Design review of a minibinder against a TlpA family protein

The target is a TlpA family protein disulfide reductase from Nevskiaceae.

Target sequence: MRWRSAAAALMWVSGAALALGTGELPPDLVAQDHNGTTQRPQDYRGRVLYIDFWASWCAPCLQELPALQRLYAERAPRGFAVLAINVDTRRSDAQRLLDRLQLSFPIVFDPDGVWPERFALPGMPTGYLIGRNGRVRHVQVGFREGDLATLELAIDQALEESP

Starting binder sequence: MKKLVELTEEEIKKIAKKYKIELEAKIDKDGAYFAFFKTKKGTRQLILYNPISGKYLVSKRYLEKIKQ

Folding the sequences together gives this model.
Amino acid sequence: MRWRSAAAALMWVSGAALALGTGELPPDLVAQDHNGTTQRPQDYRGRVLYIDFWASWCAPCLQELPALQRLYAERAPRGFAVLAINVDTRRSDAQRLLDRLQLSFPIVFDPDGVWPERFALPGMPTGYLIGRNGRVRHVQVGFREGDLATLELAIDQALEESP
Amino acid sequence: MKKLVELTEEEIKKIAKKYKIELEAKIDKDGAYFAFFKTKKGTRQLILYNPISGKYLVSKRYLEKIKQ
């Protein structure tokens, strides 16, 4: 097994297999969130949606989620929404973290891996910023120094777009 | 219906050897957890790697294709 430092997103442009990228529509999926509300990316048309993939075993995800909660709380009145997709195989592992993090955006538990398979995730964490027109505007892979500022700018730019 | 299967490192290495595909896995310092199967044609199939359990989440669809 070899270690590489390159982000997966750069590699697939040259590797023939395509993941979901800028300008594309997200997969037409539907799920119930943790409150029993039906969640479908296409129902967010007119709002700016960030679909975030996370797991309890993903240390950078745990750093990202509190920051994402703050961005959400500050921007929700302007039409920013978050849909967080949890990929843990055991819900109890995720629930222990959710009890501590006090997130206010919807959570979808996807232990069957339907959403990550359809999105062809490049890694974890991954988030997809979907503009008001329903198309992907930005794909955030990882959560490193500077990524929060980059994401915040992308969200604010998307919020300024007309539906 | 499950789209991903959880495999141990031993199981995924056995699959890679049997079907003559290359496994590449890493935890990126940039905060991403990923691994890939690579074919002779250079096609990359993403898998997720859980560093705590040491297990891999692999697409059922891809596993079916490499067996053919």

Every structure and binding outcome here is a computed prediction, with no measurement behind it.

1. The first mutant makes two changes to the starting binder, E6L and I27V, and predicted binding is reduced. Binder E6, on the first strand, only grazes target T89, while I27, on the second, rests against target W3. The shorter valine may weaken that hydrophobic contact, but the mutant cannot be placed reliably on the target and neither change is tested alone. The starting design remains the incumbent, the best so far.

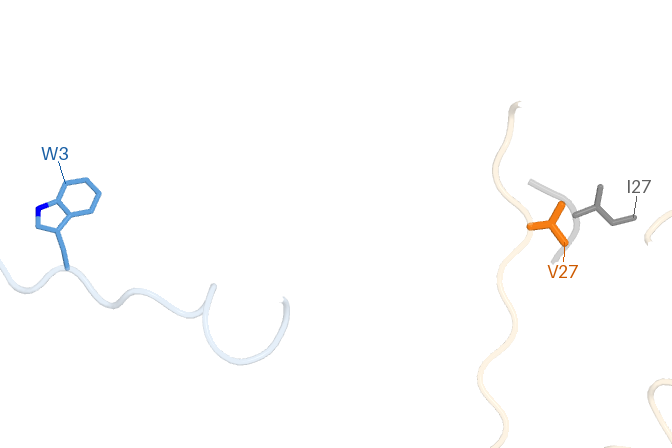
Binder change I27V beside target W3, with the old side chain in gray, the new one in orange and the target in blue. Here and below, any dashes link polar atoms that lie close in one sampled model; only those that persist from model to model count as bonds in the text.

2. K13V, in the binder's first helix, is inferior by the score. The lysine has no lasting contact with the target, and the mutant's docking is uncertain, so contacts do not explain the result. Valine is a poor helix former, which could make the cost one of folding.

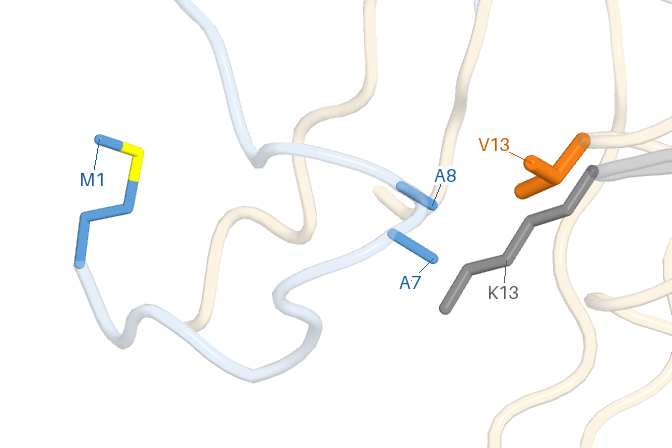
Binder change K13V, with target M1, A7 and A8.

3. With F34V and Y49F, predicted binding is essentially unchanged, and the incumbent stays. Binder F34, on the third strand, lies against target G123, and Y49, on the fourth, brushes target W57. Losing a ring at one site and a hydroxyl at the other has no evident net cost, but without a dependable model of the complex it is unclear whether the contacts survive.

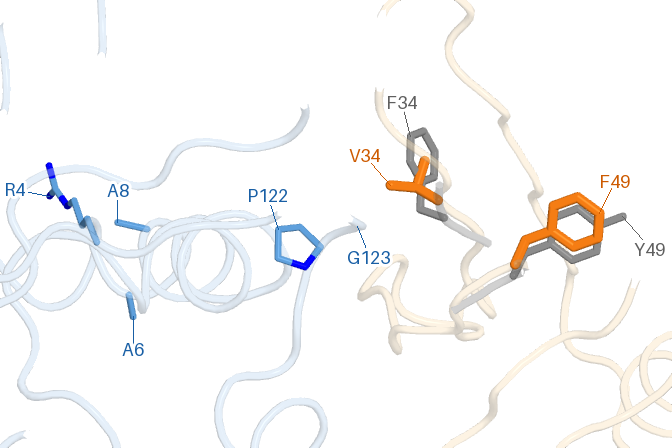
Binder changes F34V and Y49F, with target R4, A6, A8, P122 and G123.

4. Combining E9F with G31I reduces predicted binding. Binder E9, in the first helix, makes no regular target contact, whereas G31, on the third strand, lightly touches target P60, M124, P125, G142 and F143. A branched side chain may crowd a spot that glycine fits. The mutant's position is unresolved, however, and the new phenylalanine could also contribute.

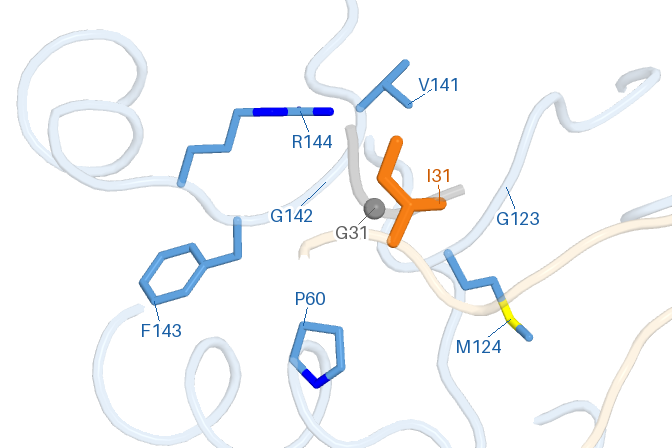
Binder change G31I among target P60, G123, M124 and V141 to R144.

5. The mutant carrying K26R and L48H is inferior to the incumbent by the score. Binder K26, on the second strand, has no consistent partner and keeps its charge as arginine. L48, on the fourth strand, sits against target G123, where a polar histidine may be harder to bury than leucine. No trustworthy pose is available to check that inference.

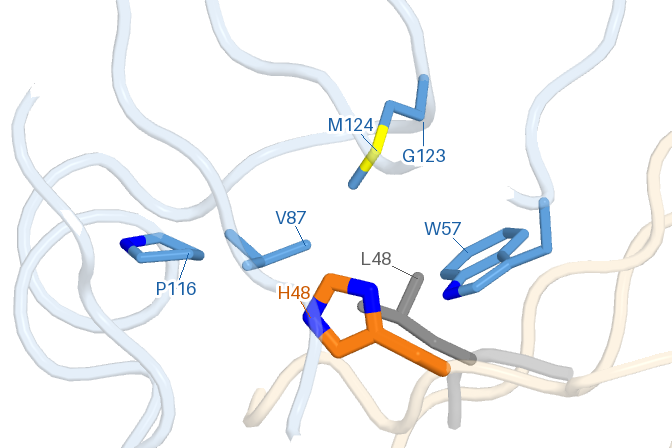
Binder change L48H, with target W57, V87, P116, G123 and M124.

6. R44K and N50Y come next, and predicted binding is reduced. In the incumbent, binder loop residue R44 leans on target M11, and N50, on the fourth strand, meets target W57. Lysine preserves the charge with less reach, while tyrosine needs much more room than asparagine. Either could disturb the fit, and the uncertain docking cannot distinguish them.

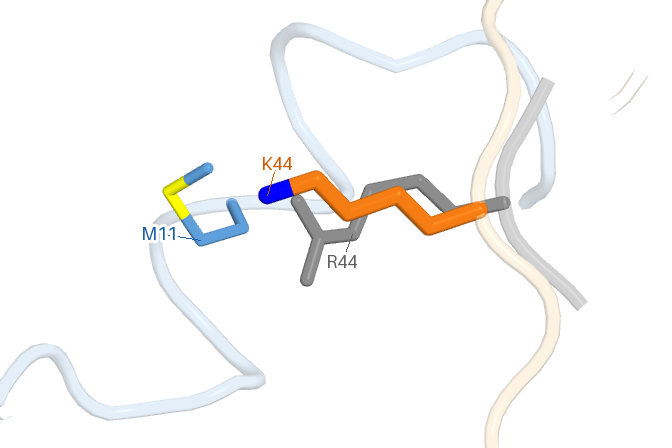
Binder change R44K near target M11, with the mutant superimposed on the incumbent's pose.

7. Y56L, on the binder's fifth strand, proves inferior by the score. The tyrosine holds no persistent contact with the target, and the mutant has no well-defined binding mode, so the interface offers no explanation. The ring might help support the binder's own fold.

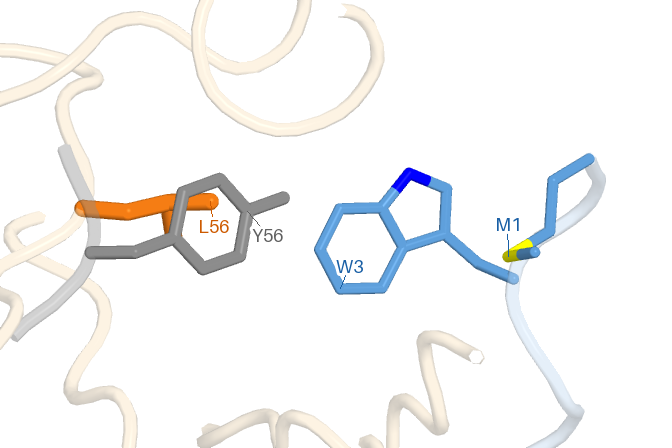
Binder change Y56L, with target M1 and W3.

8. With Y33A and S53E, predicted binding is greatly improved, and this mutant becomes the incumbent. Binder Y33, on the third strand, packs against target W57, C58 and P60 and shares a backbone hydrogen bond with target M124. Alanine gives up the packing but keeps the bond. In a binder loop, E53 forms a salt bridge to target R90 where serine had no stable partner, though it also approaches the like-charged target D93. The binder shifts, bringing its F34 onto target V141 and its L48 onto target P116 and L121. Removing the bulky ring plausibly lets the sheet settle against this hydrophobic surface, although this mutant alone cannot separate the two changes.

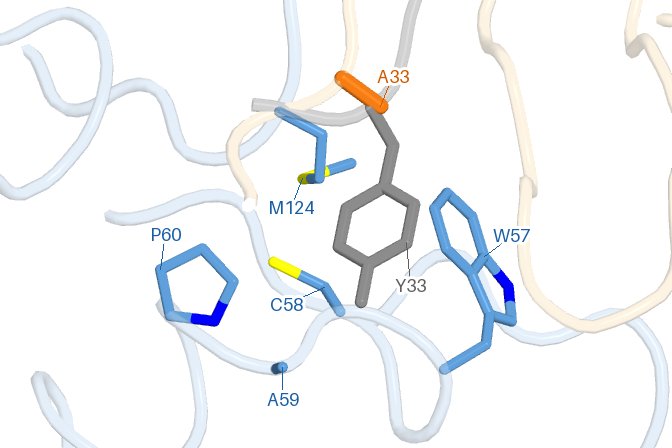
Binder change Y33A, with target W57, C58, A59, P60 and M124.

9. Adding K3I and R61E to the new incumbent sharply reduces predicted binding. Binder K3, in the N-terminal loop, makes a backbone hydrogen bond with target D112 and touches target V114 and E117. R61, in the binder's second helix, forms a salt bridge with that same E117. Reversing its charge would turn attraction into repulsion, a plausible cause, but the mutant has no reliable pose and K3I may share the blame.

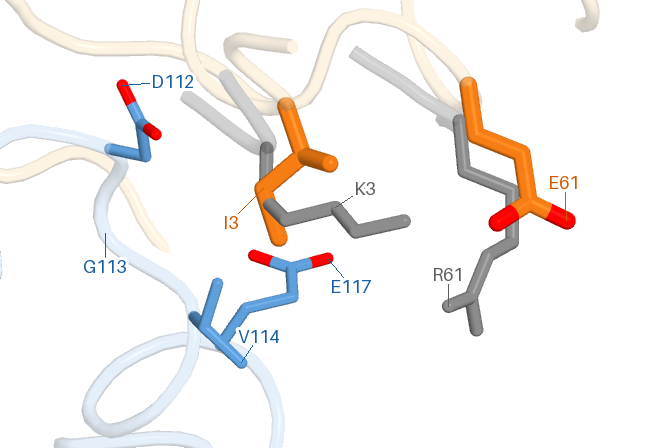
Binder changes K3I and R61E, with target D112, G113, V114 and E117.

10. The pair K26V and R61H is far inferior by the score. Binder K26 still has no regular target contact, while a short, mostly neutral histidine is unlikely to replace R61 in its salt bridge to target E117. The mutant's placement is doubtful. Two large losses involving R61 suggest that the bridge matters, though each includes a second change.

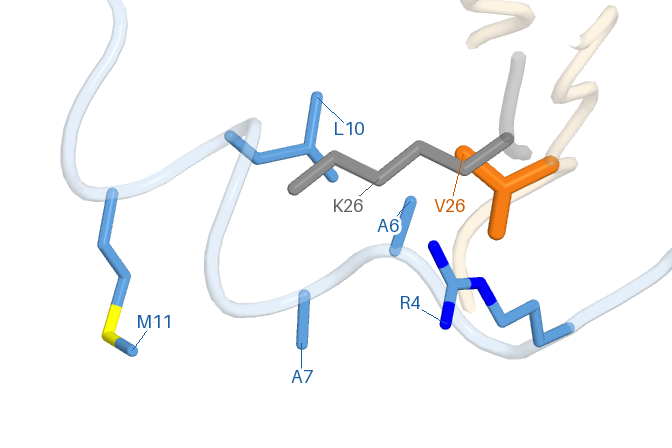
Binder change K26V, with target R4, A6, A7, L10 and M11.

11. When M1F accompanies L48S, predicted binding is strongly reduced. The backbone of binder M1 hydrogen-bonds to target D112, and binder L48 lies against target P116 and L121. Phenylalanine could in principle keep a backbone bond, but small, polar serine cannot fill leucine's place. As with L48H, lost hydrophobic packing is a reasonable guess, with no credible docking to confirm it.

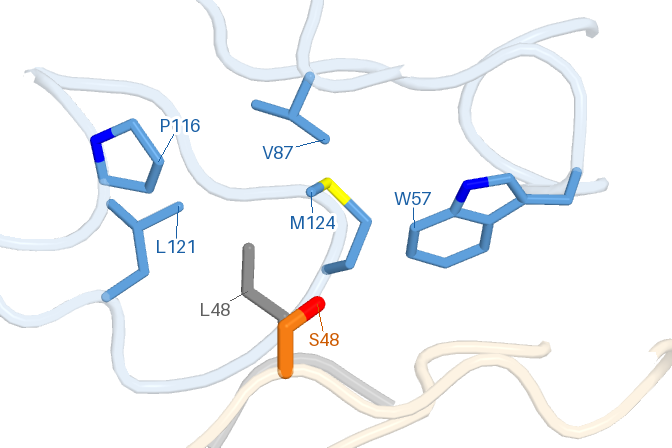
Binder change L48S overlaid on the incumbent's pose, with target W57, V87, P116, L121 and M124.

12. G31V together with L46A is inferior by the score. Binder G31 only skims target P60, whereas V31 gains a backbone hydrogen bond with target F143 and packs against target R144. On the binder's fourth strand, L46 touches target A120 and P122, and alanine keeps only P122. The pose moves, and target P116 loses binder L48 while gaining binder L4. The added contacts apparently fail to offset thinner packing along the fourth strand, or else the valine itself displaces the binder.

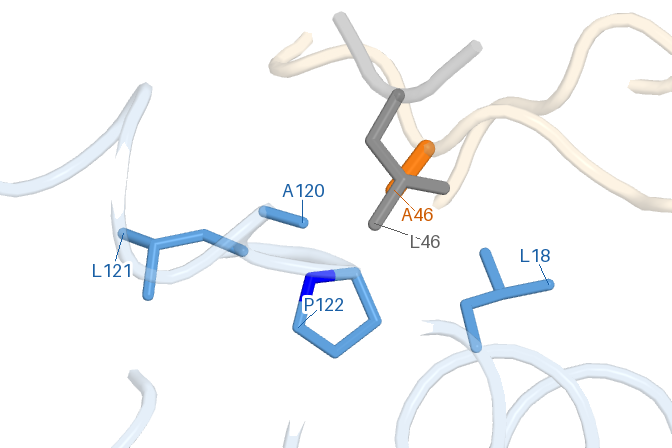
Binder change L46A, with target L18, A120, L121 and P122.

13. The single change E53A leaves predicted binding about unchanged, and the incumbent keeps E53. Alanine loses the salt bridge to target R90, along with the unfavorable approach to target D93, and the pose shifts. The two electrostatic effects may roughly cancel. Since the glutamate is dispensable, Y33A probably accounts for most of the gain in mutant 8.

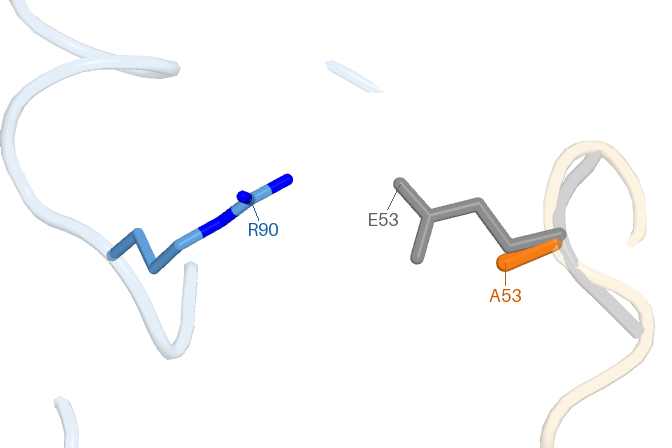
Binder change E53A beside target R90.

14. L57R, on the binder's fifth strand, improves predicted binding and is carried forward. Leucine scarcely reaches target T89. Arginine packs against it and hydrogen-bonds to the backbone of target V87 and P111, while the binder moves and its L48 loses contact with target L121. A long side chain tipped with hydrogen-bond donors seems well suited to these target loops, whose backbone carbonyls can serve as partners without any acidic side chain.

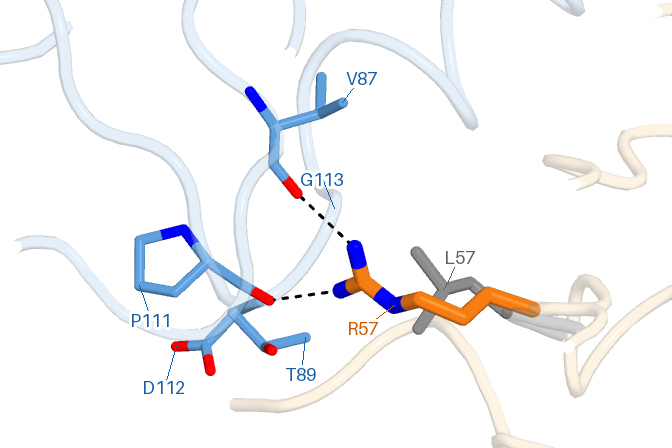
Binder change L57R, with target V87, T89, P111, D112 and G113.

15. With K29E and F34R, the mutant is far inferior by the score. Binder loop position 29 has no stable target contact as either residue. F34 covers target G123 and V141, which arginine only brushes in a shifted pose. Putting a charge on this nonpolar patch is the likelier cause, and would fit the apparent tolerance of valine in mutant 3, but the charge reversal at 29 is not tested separately.

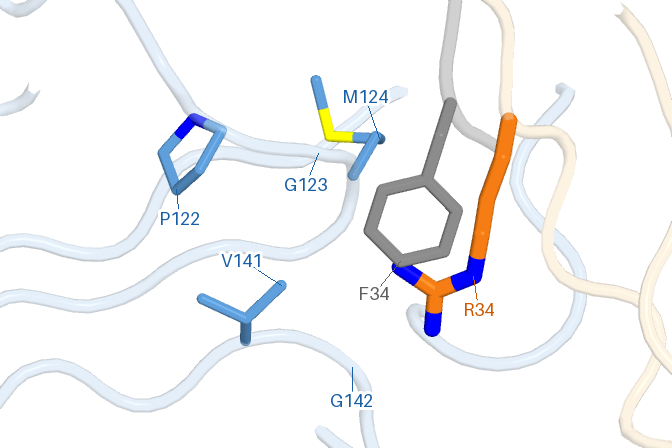
Binder change F34R, with target P122, G123, M124, V141 and G142.

16. The mutant with K2H and G42L is superior by the score, and both changes pass into the incumbent. Binder K2 rests on target D112, whereas H2 hydrogen-bonds to target E117 and packs against E117 and R118. Neighboring binder K3 loses its contacts with target D112, V114 and E117, so these appear dispensable here. Binder loop residue G42 grazes target L18, and leucine there finds no lasting partner. The contacts point toward the histidine, though an effect of L42 on loop shape cannot be excluded.

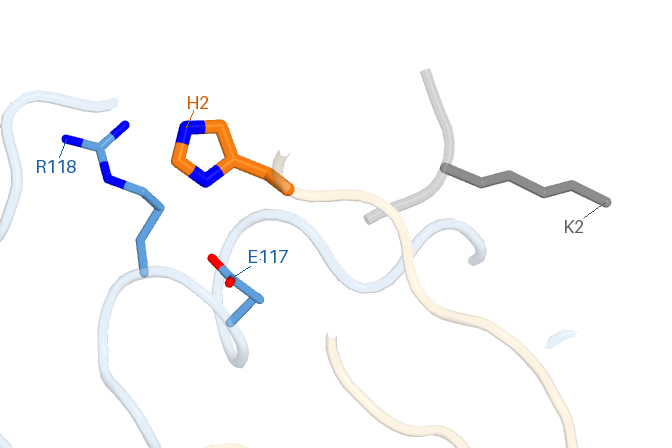
Binder change K2H beside target E117 and R118, with the previous binder superimposed on the new pose.

17. Introducing A35R and S59Y greatly reduces predicted binding. Binder A35, on the third strand, lies just within reach of target P122, and S59, on the fifth, nestles against target E117 and hydrogen-bonds to it. Both changes put large side chains where small ones face the target, so crowding is plausible, as is loss of the serine's bond. The mutant cannot be docked with any certainty.

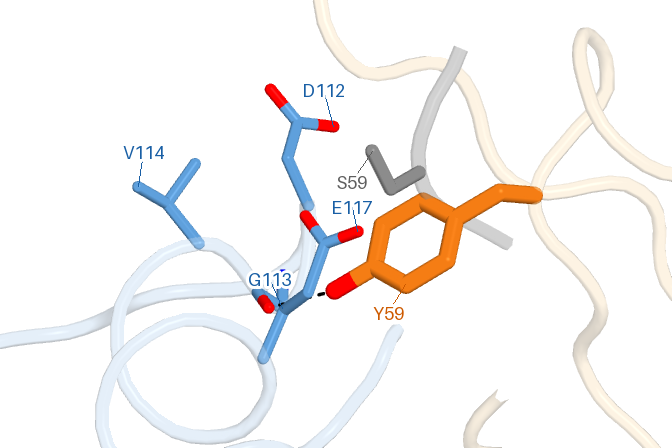
Binder change S59Y, with target D112, G113, V114 and E117.

18. A33V paired with N50D is inferior by the score. Binder V33 keeps the backbone hydrogen bond with target M124 and adds contact with target W57. D50 touches W57 as asparagine does, and binder F34 gains target P122, so lost contacts do not explain the decline. A carboxylate may be costly to bury beside tryptophan, or valine may restore some of the bulk removed with tyrosine.

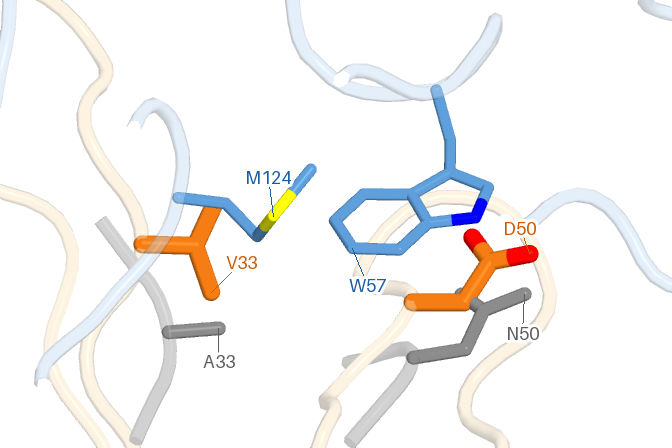
Binder changes A33V and N50D, with target W57 and M124.

The best design overall is mutant 16, which carries K2H, Y33A, G42L, S53E and L57R. Its predicted binding is greatly improved over the start, and its interface is modelled with confidence.

Final binder sequence: MHKLVELTEEEIKKIAKKYKIELEAKIDKDGAAFAFFKTKKLTRQLILYNPIEGKYRVSKRYLEKIKQ

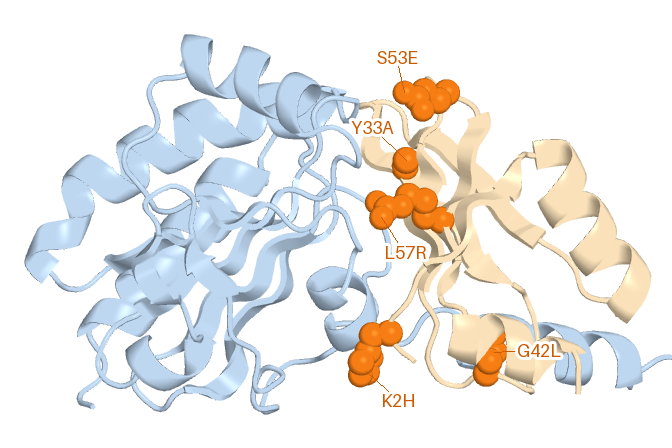
The whole final complex, with the target in pale blue, the binder in pale orange and side chains that differ from the start as orange spheres.

The predictions favor a binder whose sheet lies close against the target surface from P116 to M124. Binder position 33 bonds to target M124 through its backbone and does best with a small side chain, alanine among those tried. Nonpolar residues are favored around it: binder F34 on target G123 and V141, binder L46 on target P116, E117, A120 and L121, and binder L48 on target V87, P116 and M124. Binder N50, P51 and I52 cover target W57.

Polar contacts surround this center. The clearest single gain in predicted binding comes from binder R57 reaching the backbone of target V87 and P111. Target E117 is met by hydrogen bonds from binder H2 and S59, packing from binder L4 and a positive charge from binder R61. Binder R44 pairs with target E24 and binder E53 with target R90, though the latter bridge appears optional.

The predictions argue against bulk at binder positions 31, 33, 35 and 59, charge at 34, a shortened side chain at 46, polar residues at 48, tyrosine or aspartate at 50, and loss of the positive charge at 61. These cautions rest on paired changes and remain inferences. Binder K13 and Y56 are also worth keeping, since changing either alone reduces predicted binding even though neither has a lasting hold on the target.